Antibody Fv substitutions against an Enterococcus YolD-like protein

The target is the YolD-like protein from Enterococcus: MTKNEKPKKNLIKLFSNSSYRFISDFLNDSAEKRAQEQANENIFLKLKMAALQNSLVVIQVQDEKDEEKFQTISGWLPKVVTNDSIVIRTQENQLVMLTIDRIKKVTTLSPSGDQESISR

The starting Fv, with residues numbered sequentially along each chain: VH: QVQLVQSGAEVKKPGASVKVSCKAFGYIFPRDSIHWVRQAPGQGLEWVGWILWGNGKTNYAQKFQGRVTMTRDTSISTAYMELSRLRSDDTAVYYCAREDSHLYVSDIWGQGTMVTVSS VL: DIQMTQSPSSVSASVGDRVTIACRASESIINMLNWYQQRPGKAPQLLIYAADTLDSGVPSRFSGSGSGTDFTLTINSLQPEDFATYYCQQDLGWPLTFGGGTKLEIK

A model of the two together, with the target as the first chain:
């Protein structure tokens, strides 16, 4: 039975403070917002191609507790992916959900062995 | 295409065990999984668990933890589900289904095996 | 566990009608929602996966929509062979969970 672990109430507090930061960032740097949206789109397209090709993905996200560390998650994606959130099936068939905006690097390995990477 | 053919109906007494088989005709990829889903008479579908074809790793719904064992024999392309310490509310049709490792959806189902538990 | 709620539990309709079945998840499941059709005495059959993608061979009168928590199955121009029970199912997380089903009866 999956435990009813509630998602991160402490993260909700961070989002409250982030409301002021988001407003300030929006007013001060539209080019930065456009760059983030483009990076998210590039990552989405890479992930979509990897899903269609049945490629192994190795994804790096920044650690929530230590900004200088990365967490690495690897596995496969279902053929149909969304443009803001993904679910990765690990080799042990575990399910890991990520939002695309948290992804720093994607490396793909096709069934034929071709390796490609994209970073933000 | 893959076809799944299950073993025949079983009648058991409370406290006994049952082992249902699910033979695949066609290729099962190592990253595919075999899911087991049951349906009590007149009721909806209930997920029991899965077994990963390539390495035999399993995941069971908590309700069945300790009572269910899923195995597979890749040499004869057959998956098994064994449920022990049967009780009357285990009476159901038990289905096996292949989850495709590309779509990650149960797209091919066996015909079902009726398991009746009665005193 | 992610709970799936279907409505209505049953519906009676005539051939040619448009029928809509709703499915709600207790938390966001993104687009990880499948629809199955089960005819009496038969195993379930996949109709739609990823919320809106028809499985191969499924007639185009079937369609799915929704994301997040609210999903809909629509059958346009209902046919006699569509008499069945329909289940939604999430595959975002273990355990996999199904809606309670919607029985479609043809008048």
């Amino acid at each position: 039975m999956t435990k009813n672990e509630k998602p991160k109430k402490n993260l909700i507090k961070l989002f409250s403070n982030s409301s002021y930061r988001f407003i300030s960032d929006f007013l001060n740097d539209s080019a930065e917002k456009r760059a983030q949206e483009q990076a998210n789109e590039n990552i989405f397209l890479k992930l979509k191609m990897a899903a269609l090709q049945n490629s192994l993905v190795v994804i790096q996200v920044q650690d929530e507790k230590d900004e200088e560390k990365f967490q690495t998650i690897s596995g496969w994606l279902p053929k149909v992916v969304t443009n803001d959130s993904i679910v990765i099936r690990t080799q042990e068939n575990q399910l890991v959900m990520l939002t695309i905006d948290r992804i720093k690097k994607v490396t793909t390995l096709s069934p034929s062995g071709d390796q490609e990477s994209i970073s933000r | 295409q893959v076809q799944l053919v299950q073993s025949g109906a079983e009648v058991k007494k409370p406290g006994a065990s049952v082992k249902v088989s699910c033979k695949a005709f066609g290729y099962i990829f190592p990253r595919d999984s075999i899911h087991w889903v049951r349906q009590a008479p007149g009721q909806g579908l209930e997920w029991v668990g899965w077994i990963l074809w390539g390495n035999g790793k399993t995941n069971y719904a908590q309700k069945f933890q300790g009572r269910v064992t899923m195995t597979r024999d890749t040499s004869i392309s057959t998956a098994y589900m064994e449920l022990s310490r049967l009780r009357s509310d285990d009476t159901a049709v038990y289905y096996c289904a292949r989850e495709d490792s590309h779509l990650y959806v149960s797209d091919i189902w066996g015909q079902g095996t009726m398991v009746t538990v009665s005193s | 566990d992610i709970q799936m709620t279907q409505s209505p539990s049953s519906v009676s309709a005539s051939v040619g009608d448009r029928v809509t079945i709703a499915c709600r998840a207790s938390e966001s499941i993104i687009n990880m929602l499948n629809w199955y059709q089960q005819r009496p005495g038969k195993a379930p059959q996949l109709l739609i996966y990823a919320a809106d993608t028809l499985d191969s061979g499924v007639p185009s009168r079937f369609s799915g929509s929704g994301s997040g928590t609210d999903f809909t199955l629509t059958i346009n121009s209902l046919q006699p062979e569509d008499f069945a029970t329909y289940y939604c199912q999430q595959d975002l997380g273990w355990p996999l969970t199904f809606g309670g089903g919607t029985k479609l009866e043809i008048k």

Nothing here is measured; all structures and effects on binding are a model's predictions.

The first mutant, VH L52Q/VL N31G, is expected to reduce affinity sharply. In the parent sequence, VH L52 rests against target N93 and VL N31 against target T82. The mutant cannot be placed reliably on the target. Making the leucine polar or removing the asparagine side chain could each loosen the fit, and their effects cannot be separated.

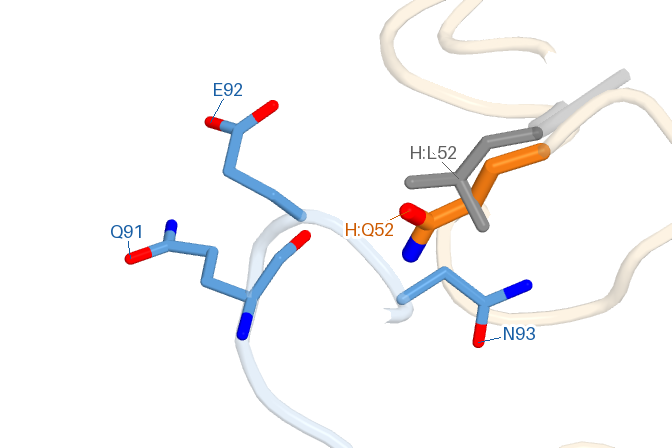
VH L52Q overlaid on the parent pose, with the old side chain gray, the new one orange, and target Q91, E92 and N93 blue. These views use one predicted model apiece and draw its polar contacts as dashes; some don't hold up in repeat predictions, and the text doesn't count them.

VH H102A/Y104W also brings a large predicted loss of affinity. VH H102 lies against target N54 and K79 and hydrogen-bonds to the backbones of target A51 and K79, while VH Y104 meets target L77, P78 and R89. The new contacts are uncertain. Alanine may leave a gap, tryptophan may be too bulky, or both.

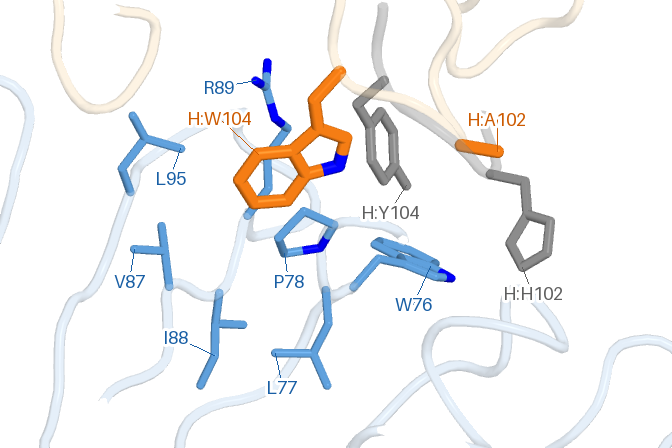
VH H102A/Y104W, with target residues including L77, P78 and R89.

VH Y104R is expected to reduce affinity greatly, and no clear binding mode emerges. Arginine would put a positive charge beside target R89 and take the ring away from nonpolar target L77 and P78, probably a poor exchange on both counts.

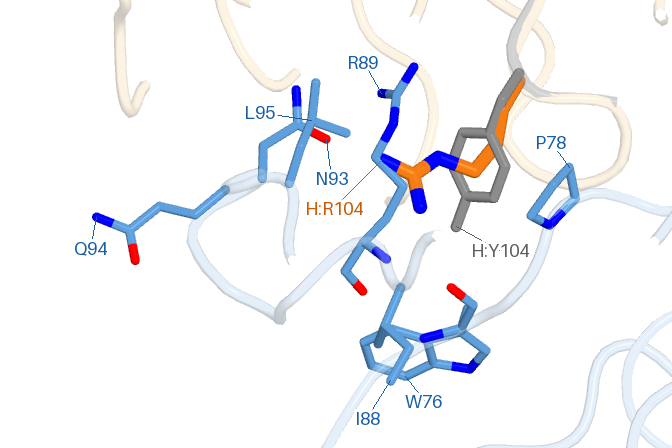
VH Y104R on the parent pose, near target W76, P78 and R89.

With VH R31Y, predicted affinity falls steeply. The arginine hydrogen-bonds to target N54 and leans on target W76, whereas the tyrosine's placement is unresolved. An aromatic ring apparently cannot take over both roles.

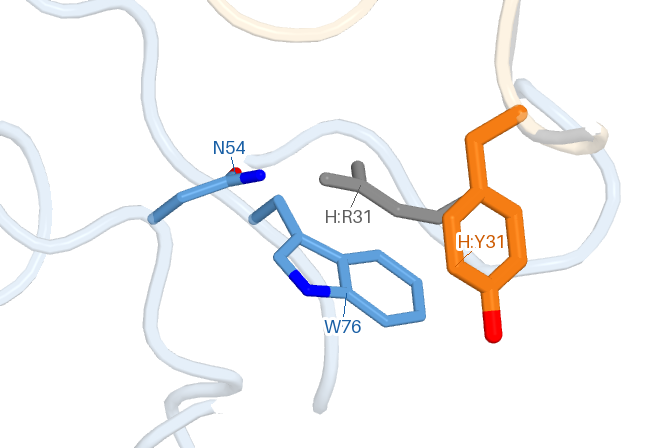
VH R31Y on the parent pose, beside target N54 and W76.

A marked reduction in affinity is expected from VH R31M/N55Y, whose pose is unreliable. Methionine is long but lacks arginine's hydrogen-bond donors for target N54. VH N55 has no persistent target contact, though its substitution may still share in the loss.

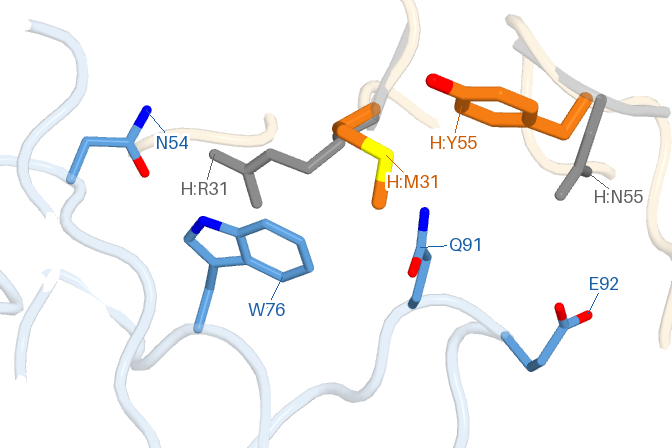
VH R31M/N55Y on the parent pose, with target N54, W76, Q91 and E92.

VH L103H is expected to reduce affinity substantially. Leucine sits against target K79, and the histidine's contacts cannot be assigned. Lysine has a hydrocarbon stem beneath its charged tip, which may suit leucine better than a polar ring.

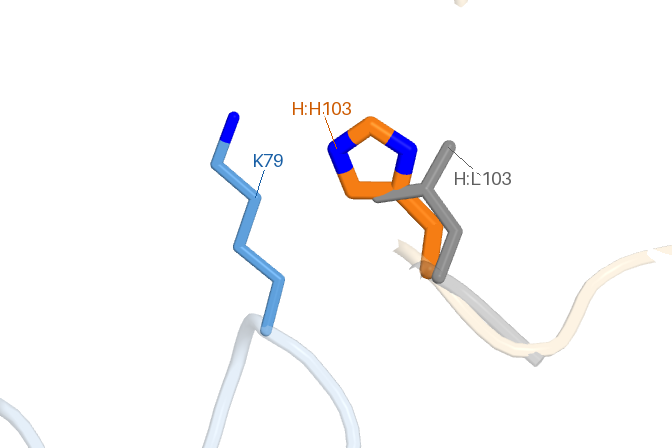
VH L103H on the parent pose, next to target K79.

VH K57R lowers predicted affinity, though less severely. The lysine only grazes target E92, and the mutant has no dependable pose. Since the charge is preserved, the contacts offer little explanation.

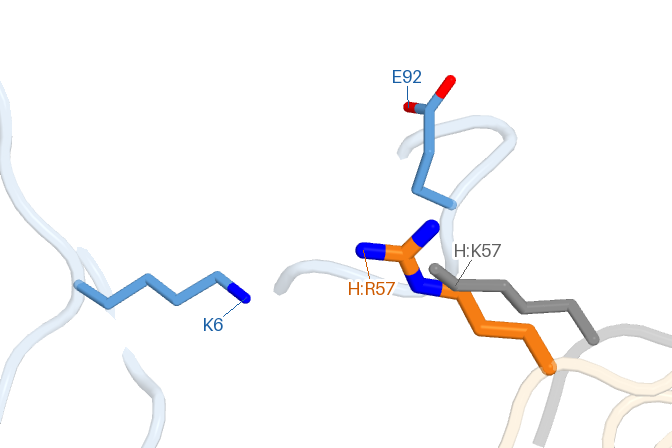
VH K57R with target K6 and E92.

For VH Y104L, the expected reduction in affinity is large, and the bound arrangement is unclear. Leucine is hydrophobic, but its branched shape probably cannot cover target L77, P78 and R89 as a flat ring does.

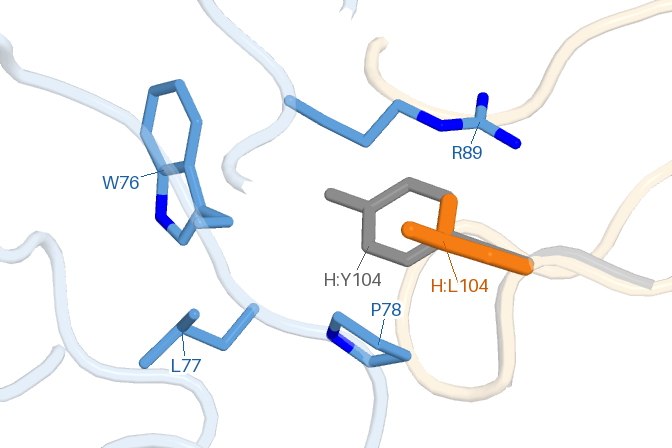
VH Y104L on the parent pose, among target W76, L77, P78 and R89.

VH R31K is expected to reduce affinity strongly, with no trustworthy placement for the lysine. Positive charge alone thus seems insufficient. Arginine's planar guanidinium group may be what lets one side chain both bond to target N54 and lie against target W76.

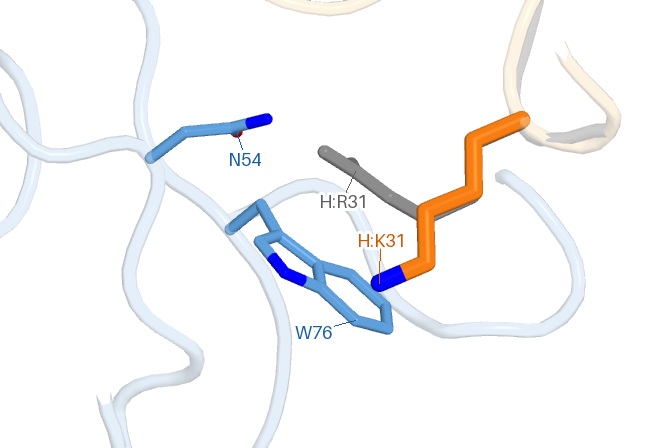
VH R31K on the parent pose, beside target N54 and W76.

Predicted affinity drops heavily with VH H102K. The histidine fits among target A51, N54 and K79, but where lysine would settle is unknown. Losing the compact ring and adding a positive charge near target K79 are both plausible causes.

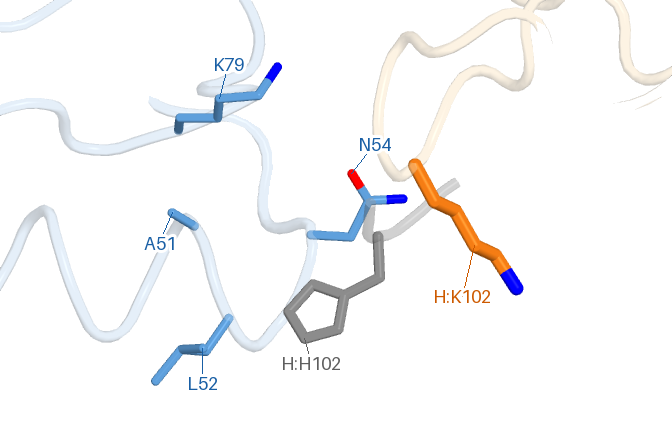
VH H102K with target A51, L52, N54 and K79.

VH N55Q is expected to reduce affinity considerably. The asparagine has no lasting hold on the target and the mutant's pose is undetermined, so contacts do not explain this result. An effect on the shape of CDR-H2 is one possibility.

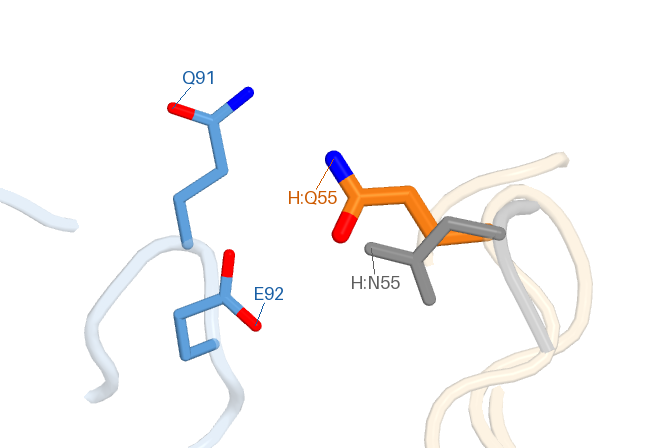
VH N55Q on the parent pose, near target Q91 and E92.

Reduced affinity is also expected for VL G93F. This CDR-L3 glycine just brushes target L95, and the phenylalanine cannot be located with confidence. There may be no room for a ring, or the loop may need glycine's flexibility.

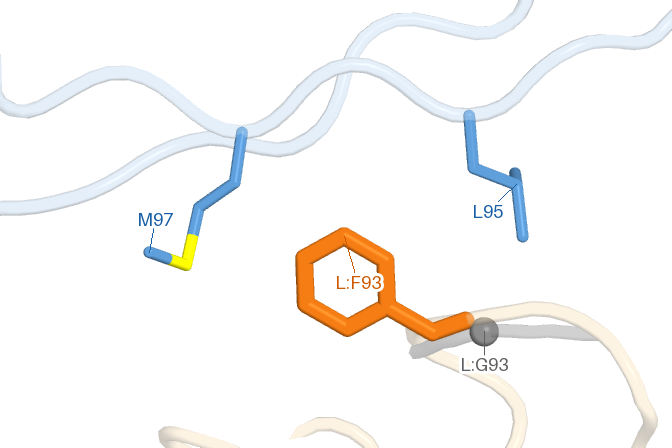
VL G93F on the parent pose, near target L95 and M97.

VL N31Y is expected to enhance affinity. Where asparagine met only target T82, tyrosine touches target V81, T82 and N83 and hydrogen-bonds to the backbone of target V80. Its longer reach, with a hydroxyl at the end of a broad ring, likely suits this target loop. Elsewhere, target N10 gains a hydrogen bond with VH N59 and a contact with VL W94, while VL I30 loses target T82. VL N31Y joins the parent sequence.

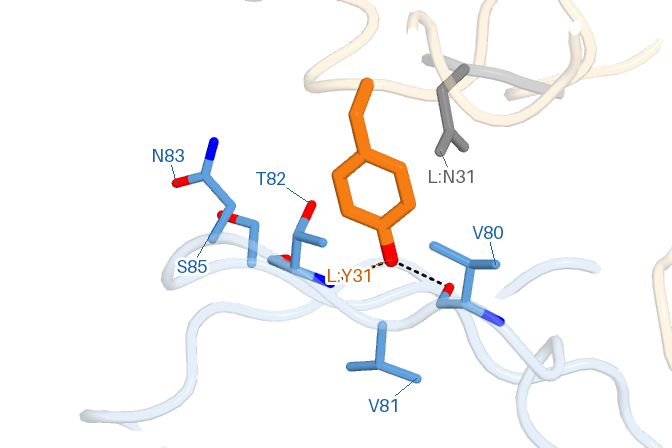
VL N31Y with target V80, V81, T82, N83 and S85.

On this new parent sequence, VH N55Y is expected to reduce affinity sharply. The asparagine makes only glancing contact with target Q91, and the mutant finds no well-defined pose. As with glutamine here, the cause is not evident from the contacts.

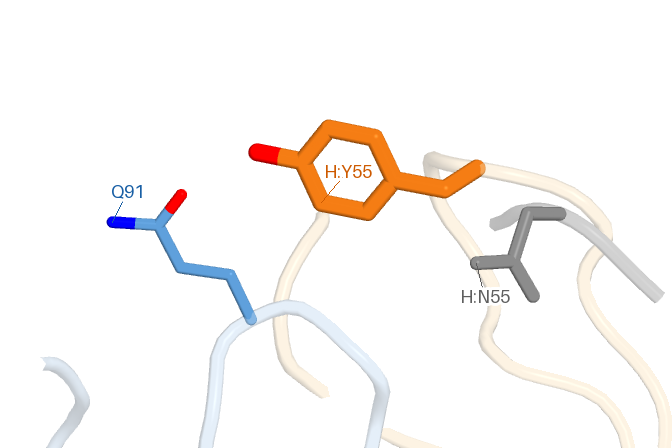
VH N55Y beside target Q91.

Enhanced affinity is expected from VH Y104F/VL W94Y. VH F104 keeps the contacts with target L77, P78 and R89 and adds target L95, so a ring without a hydroxyl may suit this largely nonpolar patch. VL Y94 hydrogen-bonds to target R89, replacing tryptophan's packing against target N10, R89 and L95. VL M32 also gains a contact with target V87. Lost are the hydrogen bond from VH N59 to target N10, a salt bridge from VL E27 to target K13, and a contact between VL L92 and target M97. Neither substitution can be credited alone, and both are carried forward.

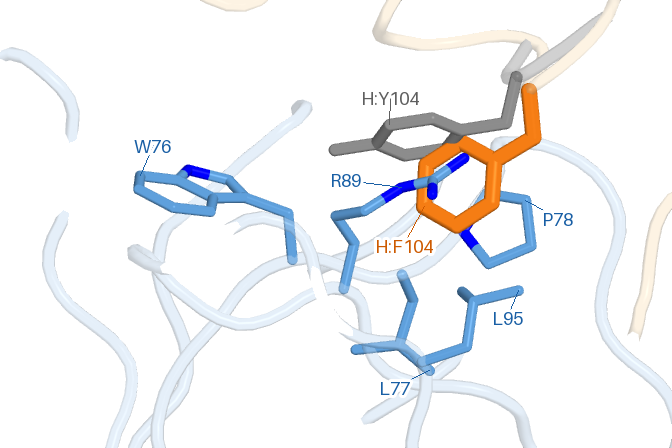
VH Y104F with target W76, L77, P78, R89 and L95.

VL Y94T is expected to enhance affinity further and is kept. The tyrosine's hydrogen bond to target R89 disappears, and threonine makes no consistent target contact, so the contacts do not account for the gain. A smaller side chain might ease crowding or favor a better CDR-L3 shape.

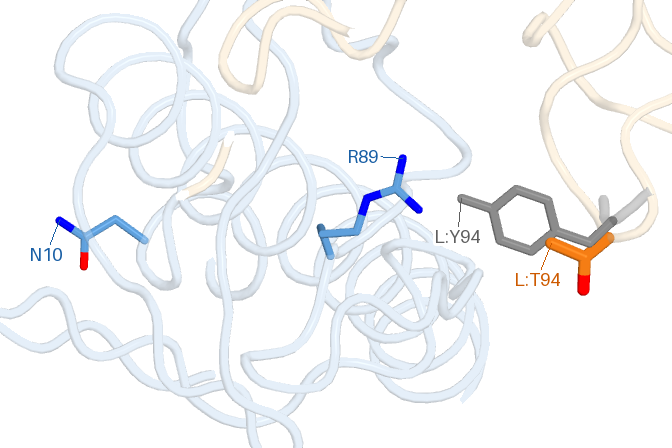
VL Y94T with target N10 and R89.

The best design of the series differs from the start by VH Y104F/VL N31Y/VL W94T. Its interface is confidently modelled, and its predicted affinity is far above that of the starting Fv.

Its sequence is: VH: QVQLVQSGAEVKKPGASVKVSCKAFGYIFPRDSIHWVRQAPGQGLEWVGWILWGNGKTNYAQKFQGRVTMTRDTSISTAYMELSRLRSDDTAVYYCAREDSHLFVSDIWGQGTMVTVSS VL: DIQMTQSPSSVSASVGDRVTIACRASESIIYMLNWYQQRPGKAPQLLIYAADTLDSGVPSRFSGSGSGTDFTLTINSLQPEDFATYYCQQDLGTPLTFGGGTKLEIK

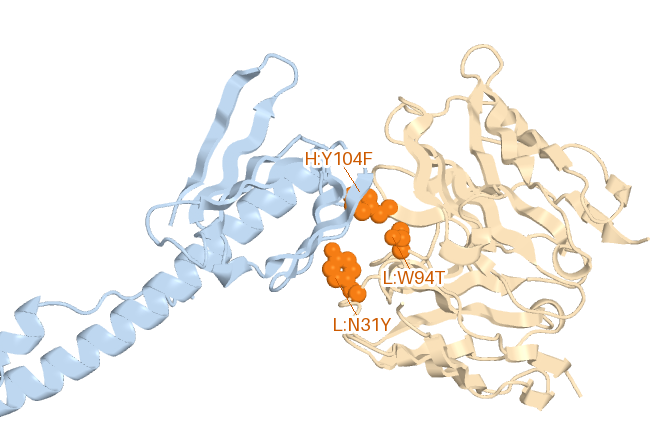
The whole final complex, with the target pale blue, the binder pale orange and the side chains that differ from the start as orange spheres.

Against this target, the predictions favor an interface built around CDR-H3. It has histidine at VH 102 for bonding to the target backbone, leucine at VH 103 against target K79, and a six-membered aromatic ring at VH 104, where phenylalanine covers target L77, P78, V87, R89 and L95. The predictions also favor arginine at VH 31 for target N54 and W76, tyrosine at VL 31 for the target loop around V80 and T82, and threonine over tyrosine at VL 94.

Supporting contacts include the salt bridge from VH E99 to target R89 and the cluster of VH S33, W50 and L52 around target N93, although none of these is varied on its own. The predictions argue against positive charge at VH 102 or 104, leucine at VH 104, histidine at VH 103, and even lysine in place of VH R31. They also favor keeping VH N55, VH K57 and VL G93, where substitutions are expected to reduce affinity despite little contact with the target.